The starting design is a 66-residue minibinder set against a Type II methyltransferase M.TaqI-like domain-containing protein from Nitrososphaerota. All structures and binding outcomes here are computed, not measured.

Starting design: MRPLGLFFDPRDVDLAEVRRLVDEGRWQELRDYLEARGVKVGDDLTDPEDQADVAEVLYMVLGLPR

Target: MYLPSDDSIFLANIVSRYHGILALEIGTSSGTILRELSKNFRVVVGTDIDFYSLKHMLMMSRNESVICCDAASALHNVKFDLIVSNPPYLPSNKNHVDKSVDGGPTGIEVSIHFLTSALDKLTGDGKILFLFSNLSDTCKLDRFIAKNNLVMKKIAQKDLFYETLQIIELTT

Predicted starting complex, target first:
Amino acid sequence: MYLPSDDSIFLANIVSRYHGILALEIGTSSGTILRELSKNFRVVVGTDIDFYSLKHMLMMSRNESVICCDAASALHNVKFDLIVSNPPYLPSNKNHVDKSVDGGPTGIEVSIHFLTSALDKLTGDGKILFLFSNLSDTCKLDRFIAKNNLVMKKIAQKDLFYETLQIIELTT
Amino acid sequence: MRPLGLFFDPRDVDLAEVRRLVDEGRWQELRDYLEARGVKVGDDLTDPEDQADVAEVLYMVLGLPR
Repeated sequence: MYLPSDDSIFLANIVSRYHGILALEIGTSSGTILRELSKNFRVVVGTDIDFYSLKHMLMMSRNESVICCDAASALHNVKFDLIVSNPPYLPSNKNHVDKSVDGGPTGIEVSIHFLTSALDKLTGDGKILFLFSNLSDTCKLDRFIAKNNLVMKKIAQKDLFYETLQIIELTT
Repeated sequence: MRPLGLFFDPRDVDLAEVRRLVDEGRWQELRDYLEARGVKVGDDLTDPEDQADVAEVLYMVLGLPR
């Protein structure tokens, strides 16, 4: 059994405020957020590229489905009311072999990849909830948001000993 | 009750066969086919609401209009 991380608990508390018909979590990992989403959405889909992480989903609730693919690449012709992601955000370190936390060279590359995959999968009123850390290159995130004409709303912040976590809401 | 959860890699199934079974409403054959390929299907798929929700997830993967 995975022990929930601080960022998963933080995100789960925010997710509980959202309701709708279809929800997606990109990079679902242990399914903690997916299970929270399932309480308020008719159908909830999670994706993860790591097959071994998805094995734990075999004990999930009935309205949760998990698809093994890169970001949202296997999902077609669908729009979600809410897309949620807590991607890995640590800058790459050649001494680290744990891909579950490696967010790319500056810590934000996986995040941007996930967000890019999400952009064409929102309903007209759809929202992306996105968690990130000040350990990653937030300037690159800000440029991505501006480049794609996204509206950003700061939802919550949590200060931890070595980092600050933020949850933002992105809309088109 | 909410519909079943599905866990699968789209590469483990023949998407044309899945599409045919869904389109033809052959839900027991679909459940048996998916479970034989390691897809967990948590319901017997006799309730029309469960059938529709499973179809919605599968159509996302198949790239079909809903």

The binder's first strand pairs with a target strand, Leu6 and Phe8 making backbone hydrogen bonds along target Val66 to Cys68. Its third helix rests Val57 on target Ser65 and places Met60 among hydrophobic target side chains. Each variant is made from, and compared with, the template, meaning the best design so far. Mutations always refer to the binder.

Does the Arg2Val variant hold the target more tightly?

Result: Seemingly not; its predicted grip loosens. Loop residue Arg2 has no steady target contact, and the variant cannot be placed confidently, so contacts do not explain the loss.

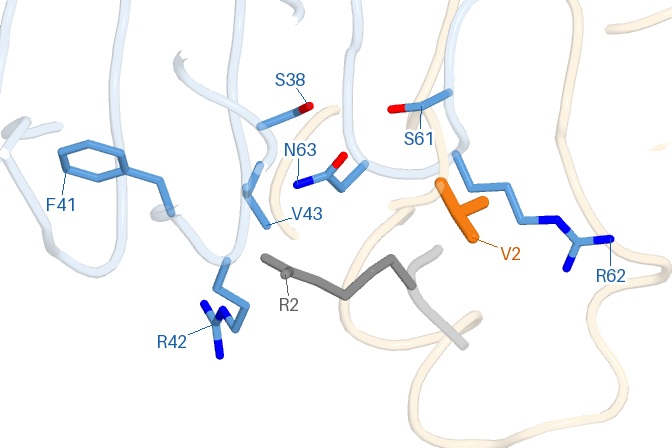
Arg2Val on the template's pose, with the old side chain gray, the new one orange and target residues, including Arg42 and Arg62, blue. These views use one predicted model apiece and draw its polar contacts as dashes; some don't hold up in repeat predictions, and the text doesn't count them.

How does Lys40Ile affect recognition of the target?

Result: Predicted recognition is essentially the same, so the template stays. Loop residue Lys40 lies against target Leu58. Isoleucine, in a different pose, meets target Phe51, Leu54, Lys55, Met60 and Val66, adding a backbone hydrogen bond to the last, without net benefit.

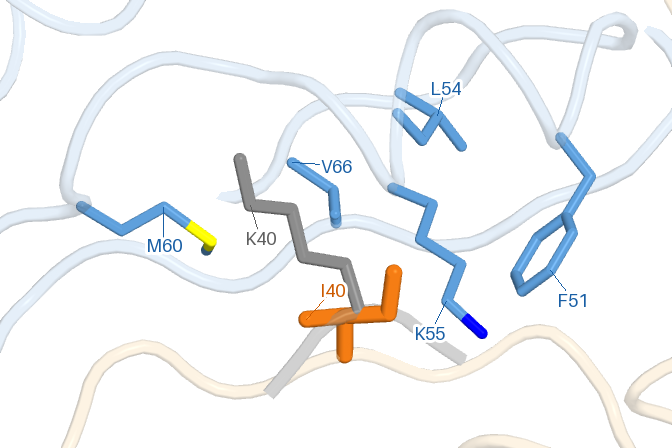
Lys40Ile near target Phe51, Leu54 and Val66, with the template laid onto the variant's pose.

Does the variant with Leu4Ile and Leu6Phe bind more tightly than the template?

Result: No, it is predicted to bind less tightly. Loop residue Leu4 only grazes the target, while the backbone of Leu6 bonds to target Ser65 and Val66. No reliable pose emerges for the variant. An aromatic ring might disturb the strand pairing, but neither mutation is tested alone.

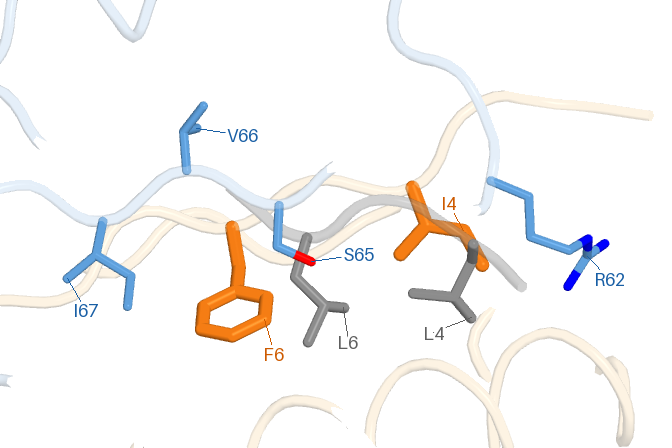
Leu4Ile and Leu6Phe with target Arg62, Ser65, Val66 and Ile67.

Should Pro10Val be considered a gain-of-binding variant?

Result: No, it loses predicted binding. Pro10, just past the binder's strand, leans on target Ile67; with valine, the pose is uncertain. Proline's ring may hold this loop in a useful shape.

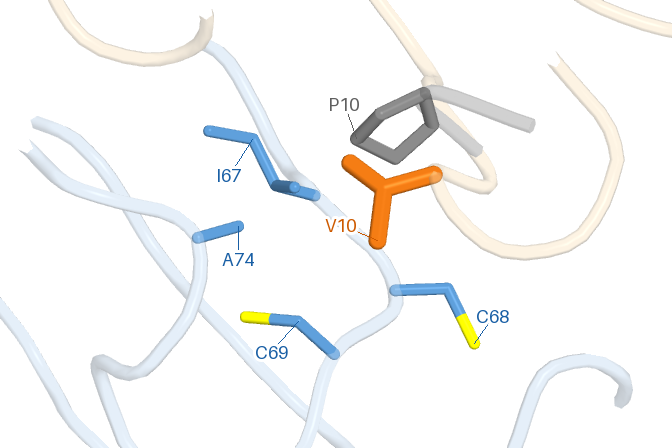
Pro10Val with target Ile67, Cys68, Cys69 and Ala74.

Does Leu64Pro give a firmer hold on the target?

Result: Seemingly yes; the predicted grip is far tighter, and this becomes the template. Leu64, in the loop after the third helix, only brushes target Asn77, whereas proline settles against it, perhaps stiffening the loop. The gain comes despite lost contacts elsewhere, including binder Asp53's salt bridge to target Arg42.

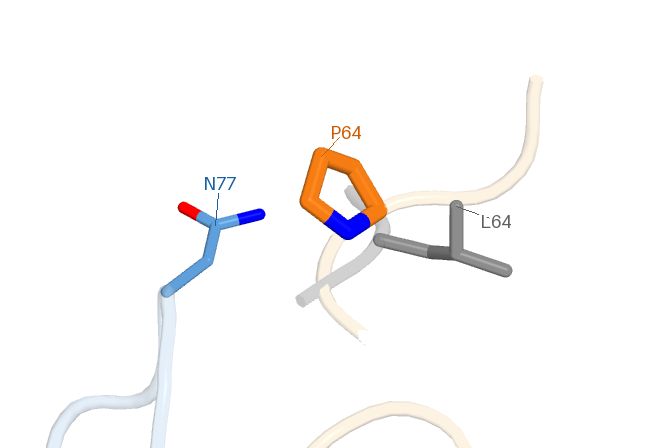
Leu64Pro with target Asn77.

What do Phe8Ala and Pro10Ile together do to recognition?

Result: Predicted recognition suffers greatly. Phe8 pairs through its backbone with target Val66 and Cys68, and Pro10 touches target Ile67. The variant has no dependable pose. Alanine favors strands less and isoleucine lacks proline's constraint, so either could contribute.

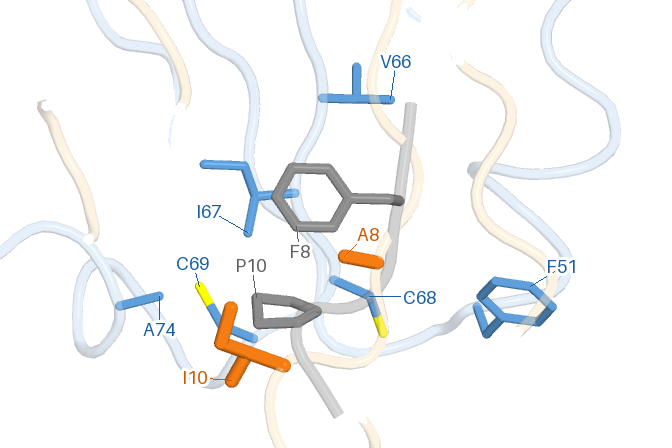
Phe8Ala and Pro10Ile with target Phe51, Val66, Ile67 and Cys68.

Does Met60Thr bind more tightly than the template?

Result: No, it is predicted to bind far less tightly. Binder Met60 nestles among target Leu22, Val45 and Val78 and shares a backbone hydrogen bond with target His76. The variant cannot be placed reliably. Short, polar threonine probably cannot fill this hydrophobic site, and it suits helices less well.

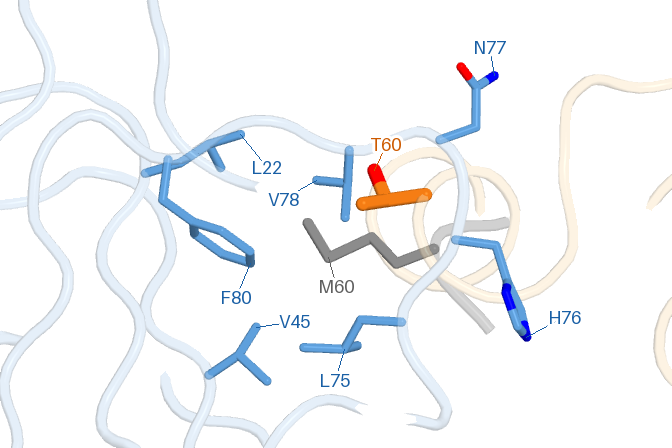
Met60Thr on the template's pose, with target Leu22, Val45, His76 and Val78.

Do Phe7Leu and Asp53Leu make a gain-of-binding variant?

Result: Yes, it gains predicted binding, and both mutations enter the template. On the strand, Leu7 keeps phenylalanine's contacts with target Phe51, Leu54 and Lys55, though not Met57. On the third helix, Asp53 has no stable partner, whereas leucine reaches target Val43 and Arg62. Binder Phe8 also regains target Ile67. Added nonpolar packing may help, but the credit cannot be divided.

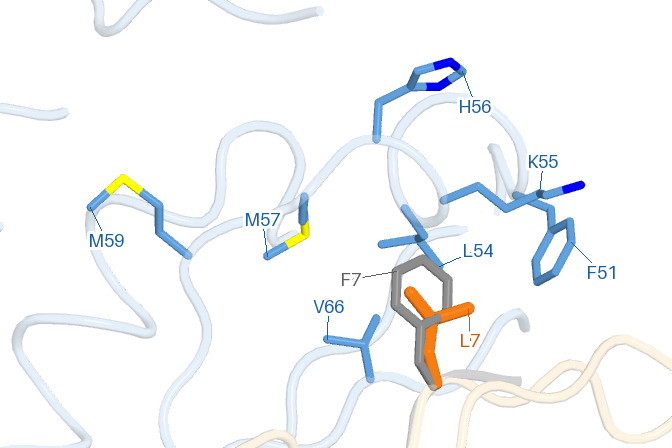
Phe7Leu with target Phe51, Leu54, Lys55 and Met57.

Does the variant with Asp9Gln and Asp47Pro hold on more tightly?

Result: Seemingly not; its modelled grip loosens. Both sites are in loops. Gln9 touches target Phe51 and Cys68 as aspartate does, while Pro47 gives up a faint contact with target Arg62. These small differences leave the cause unclear.

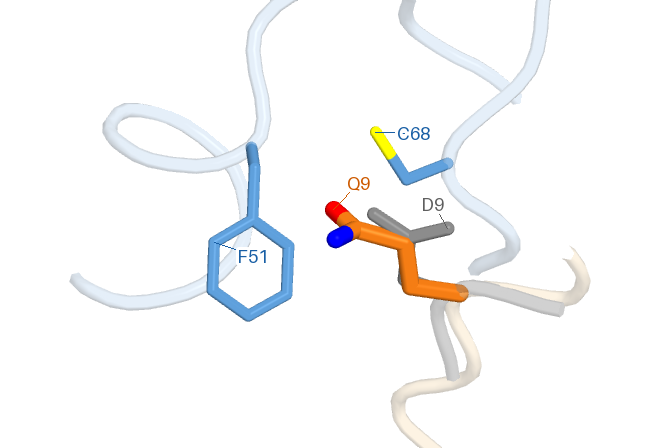
Asp9Gln with target Phe51 and Cys68.

What effect does Leu6Asp have on recognition?

Result: Predicted recognition suffers badly. Leu6's backbone hydrogen bonds to target Ser65 and Val66 give way to a glancing touch on the latter. Binder Gly5 loses its backbone bond to target Glu64, and binder Leu4 and Leu53 lose packing contacts. Aspartate, charged and a poor strand former, probably unsettles the pairing.

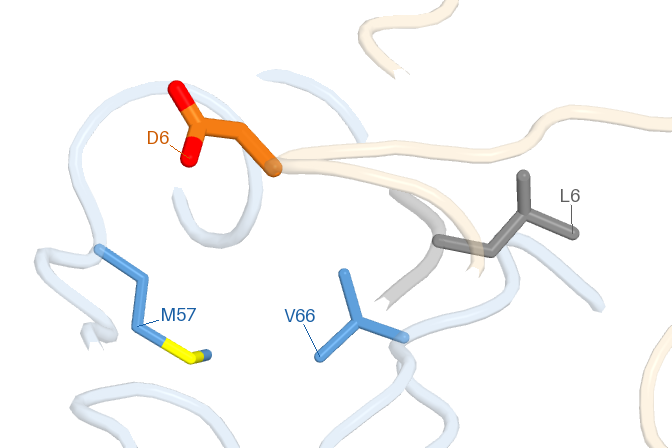
Leu6Asp with target Met57 and Val66, the template laid onto the variant's pose.

Does Asp12Arg bind more tightly than the template?

Result: Yes, tighter binding is predicted, and the mutation is carried forward. Loop residue Asp12 scarcely reaches target Phe51, but the longer arginine lies against it, and aromatic rings generally welcome positive charge. A new salt bridge from binder Asp47 to target Arg62 accompanies the gain, although binder Gly5, Phe8 and Pro10 shed contacts.

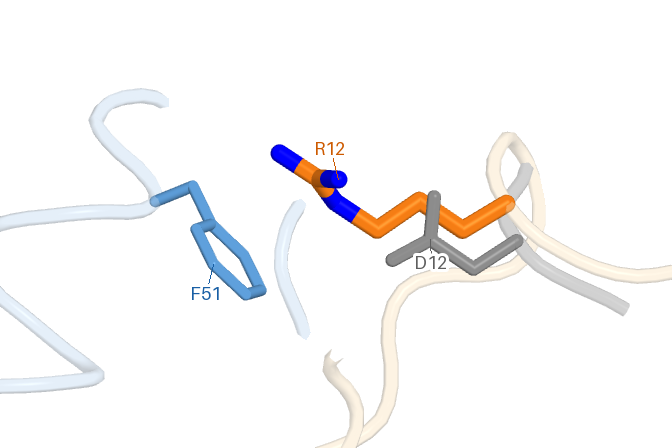
Asp12Arg with target Phe51.

Is Val57His a gain-of-binding variant?

Result: No, predicted binding falls sharply. Val57 sits on the third helix against target Ser65, and histidine leaves the pose unresolved. Its larger, polar ring may not fit between helix and target strand.

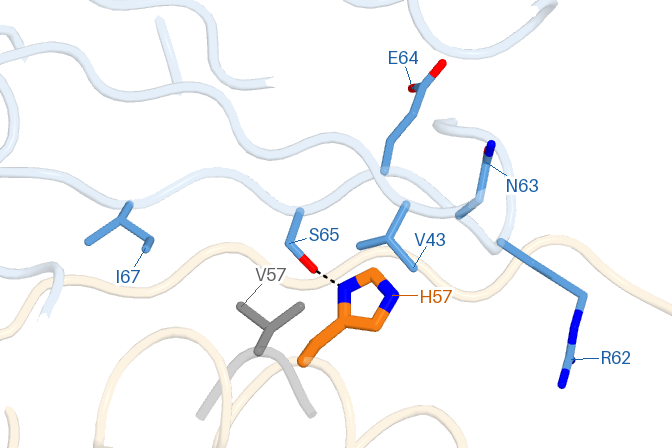
Val57His with target Val43, Asn63, Ser65 and Ile67.

Does Asp47Tyr tighten the binder's hold?

Result: Seemingly not; the predicted grip stays similar, and the template is unchanged. Tyrosine forfeits this loop's salt bridge to target Arg62 and finds no lasting partner. Contacts gained elsewhere, binder Leu4 with target Met59 and binder Gly5 with target Glu64, may compensate.

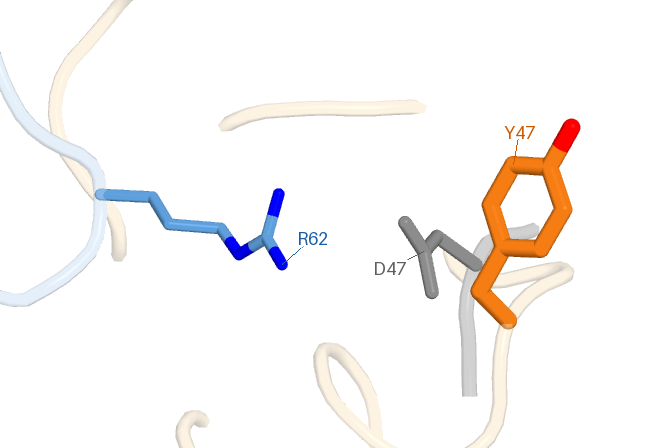
Asp47Tyr with target Arg62.

How does recognition respond to Arg11Met?

Result: It looks essentially the same in the prediction, so Arg11 stays. This loop arginine only skims target Ile49 and Cys68, and methionine makes no steady contact, suggesting that little rests on this side chain.

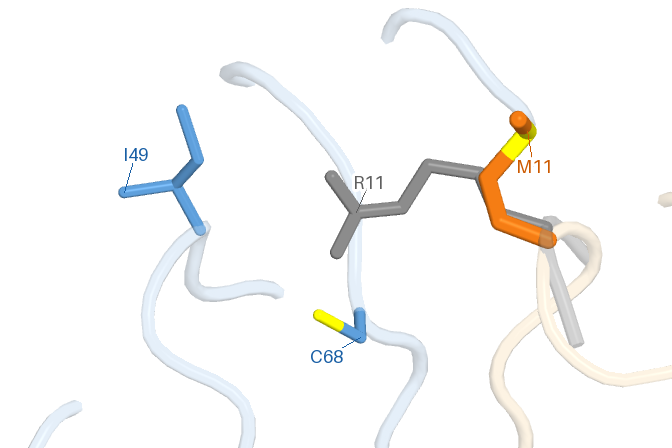
Arg11Met with target Ile49 and Cys68.

Does Val39Asn bind more tightly than the template?

Result: Yes, computed binding is tighter, and this becomes the template. Neither valine nor asparagine at this loop position steadily touches the target, so contacts offer no explanation. An effect on the binder's own shape is possible.

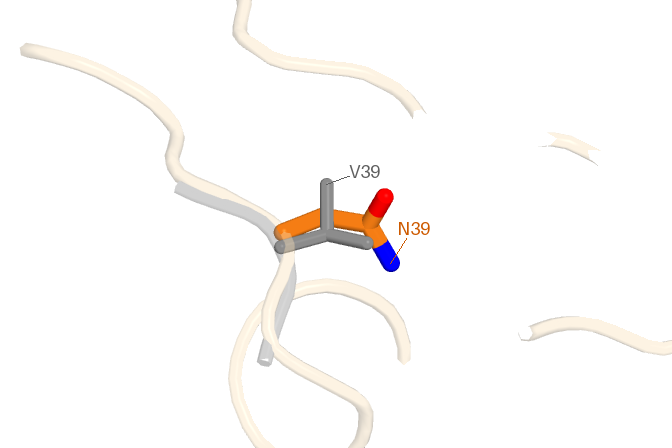
Val39Asn, with no target residue near enough to draw.

Should Asp47Glu count as a gain-of-binding variant?

Result: No, the predicted effect is neutral, and Asp47 stays. Glutamate keeps the charge but loses the salt bridge to target Arg62. As with tyrosine, the bridge appears dispensable.

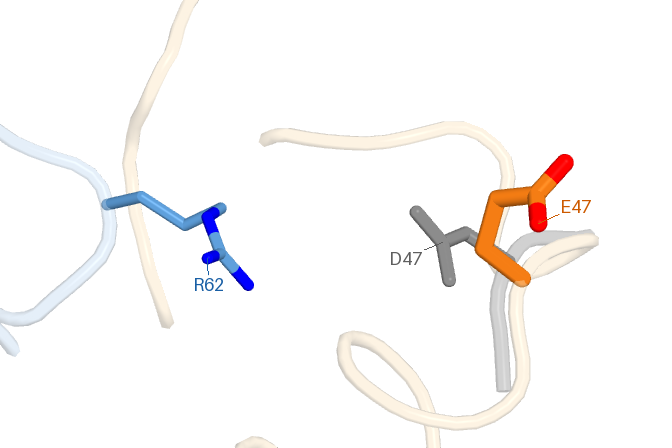
Asp47Glu with target Arg62.

Does the Leu4Arg variant grip the target more firmly?

Result: Seemingly not; its modelled grip stays similar, and Leu4 remains. Leucine lightly brushes target Met60, Ser61 and Glu64. Arginine makes a backbone hydrogen bond with target Met60 and rests on target Arg62, yet this closer contact between loops brings no evident advantage.

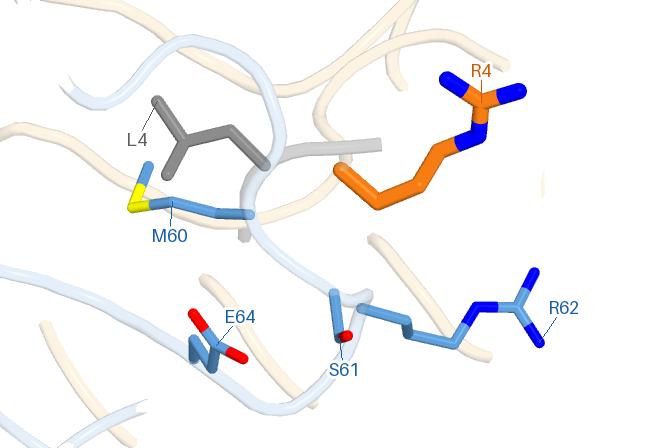
Leu4Arg with target Met60, Ser61, Arg62 and Glu64.

What does Asp50Ser do to recognition?

Result: Predicted recognition is about the same, so the template stands. Asp50, on the third helix, forms a salt bridge with target Arg62, which uncharged serine hardly touches. This charge pair also seems to contribute little.

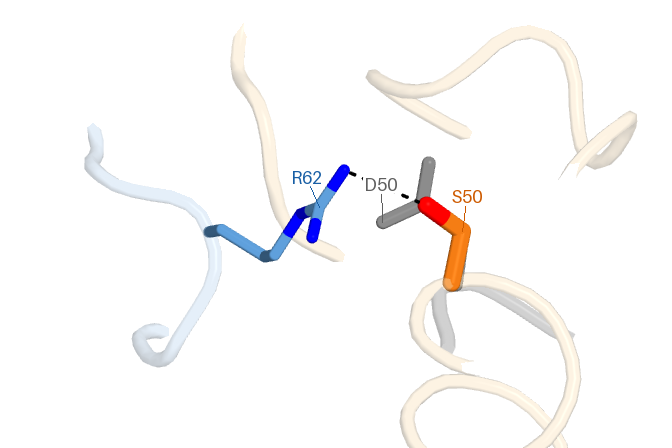
Asp50Ser with target Arg62.

Does Val57Met bind more tightly than the template?

Result: No, weaker binding is predicted. Methionine keeps valine's contact with target Ser65 and adds target Val43 and Asn63, but binder Met60 loses target Leu75. Together with the histidine variant, this suggests that extra bulk here disturbs how the helix sits.

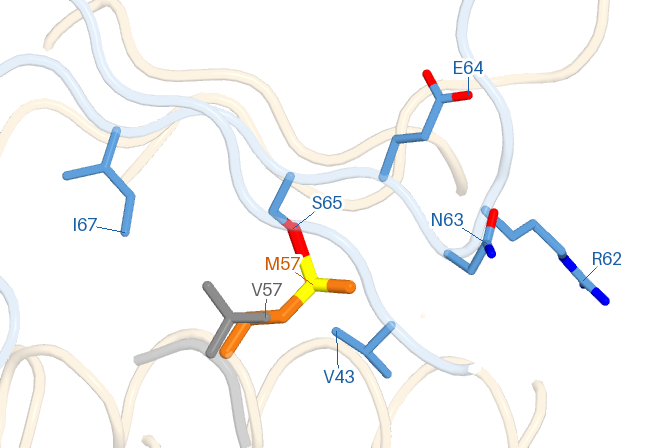
Val57Met with target Val43, Asn63 and Ser65.

The best design overall carries Phe7Leu, Asp12Arg, Val39Asn, Asp53Leu and Leu64Pro. It has a confidently modelled interface and is predicted to bind far better than the start.

Final design: MRPLGLLFDPRRVDLAEVRRLVDEGRWQELRDYLEARGNKVGDDLTDPEDQALVAEVLYMVLGPPR

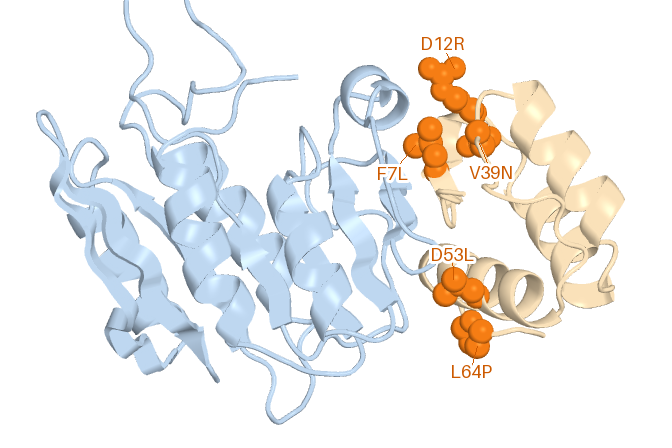
The final complex, with the target pale blue, the binder pale orange and side chains differing from the start as orange spheres.

For this target, the predictions favor a binder strand paired along target Ser65 to Cys68, with strand-compatible hydrophobic residues at binder positions 6 to 8 and Leu7 facing target Phe51 and Leu54. On the third helix, they favor compact Val57 and long, nonpolar Met60, which reaches target Val45, Leu75 and Val78. Binder Leu53 and Leu7 are supported only as a pair. In the binder's loops, they favor Pro10 against target Ile67, Arg12 against target Phe51 and especially Pro64 against target Asn77, plus binder Arg2 and Asn39 for reasons the contacts do not reveal.

They argue against aspartate at binder position 6, valine at 10, bulkier side chains at 57 and short, polar threonine at 60. Individual salt bridges to target Arg62 appear optional, and extra contacts alone do not ensure tighter predicted binding.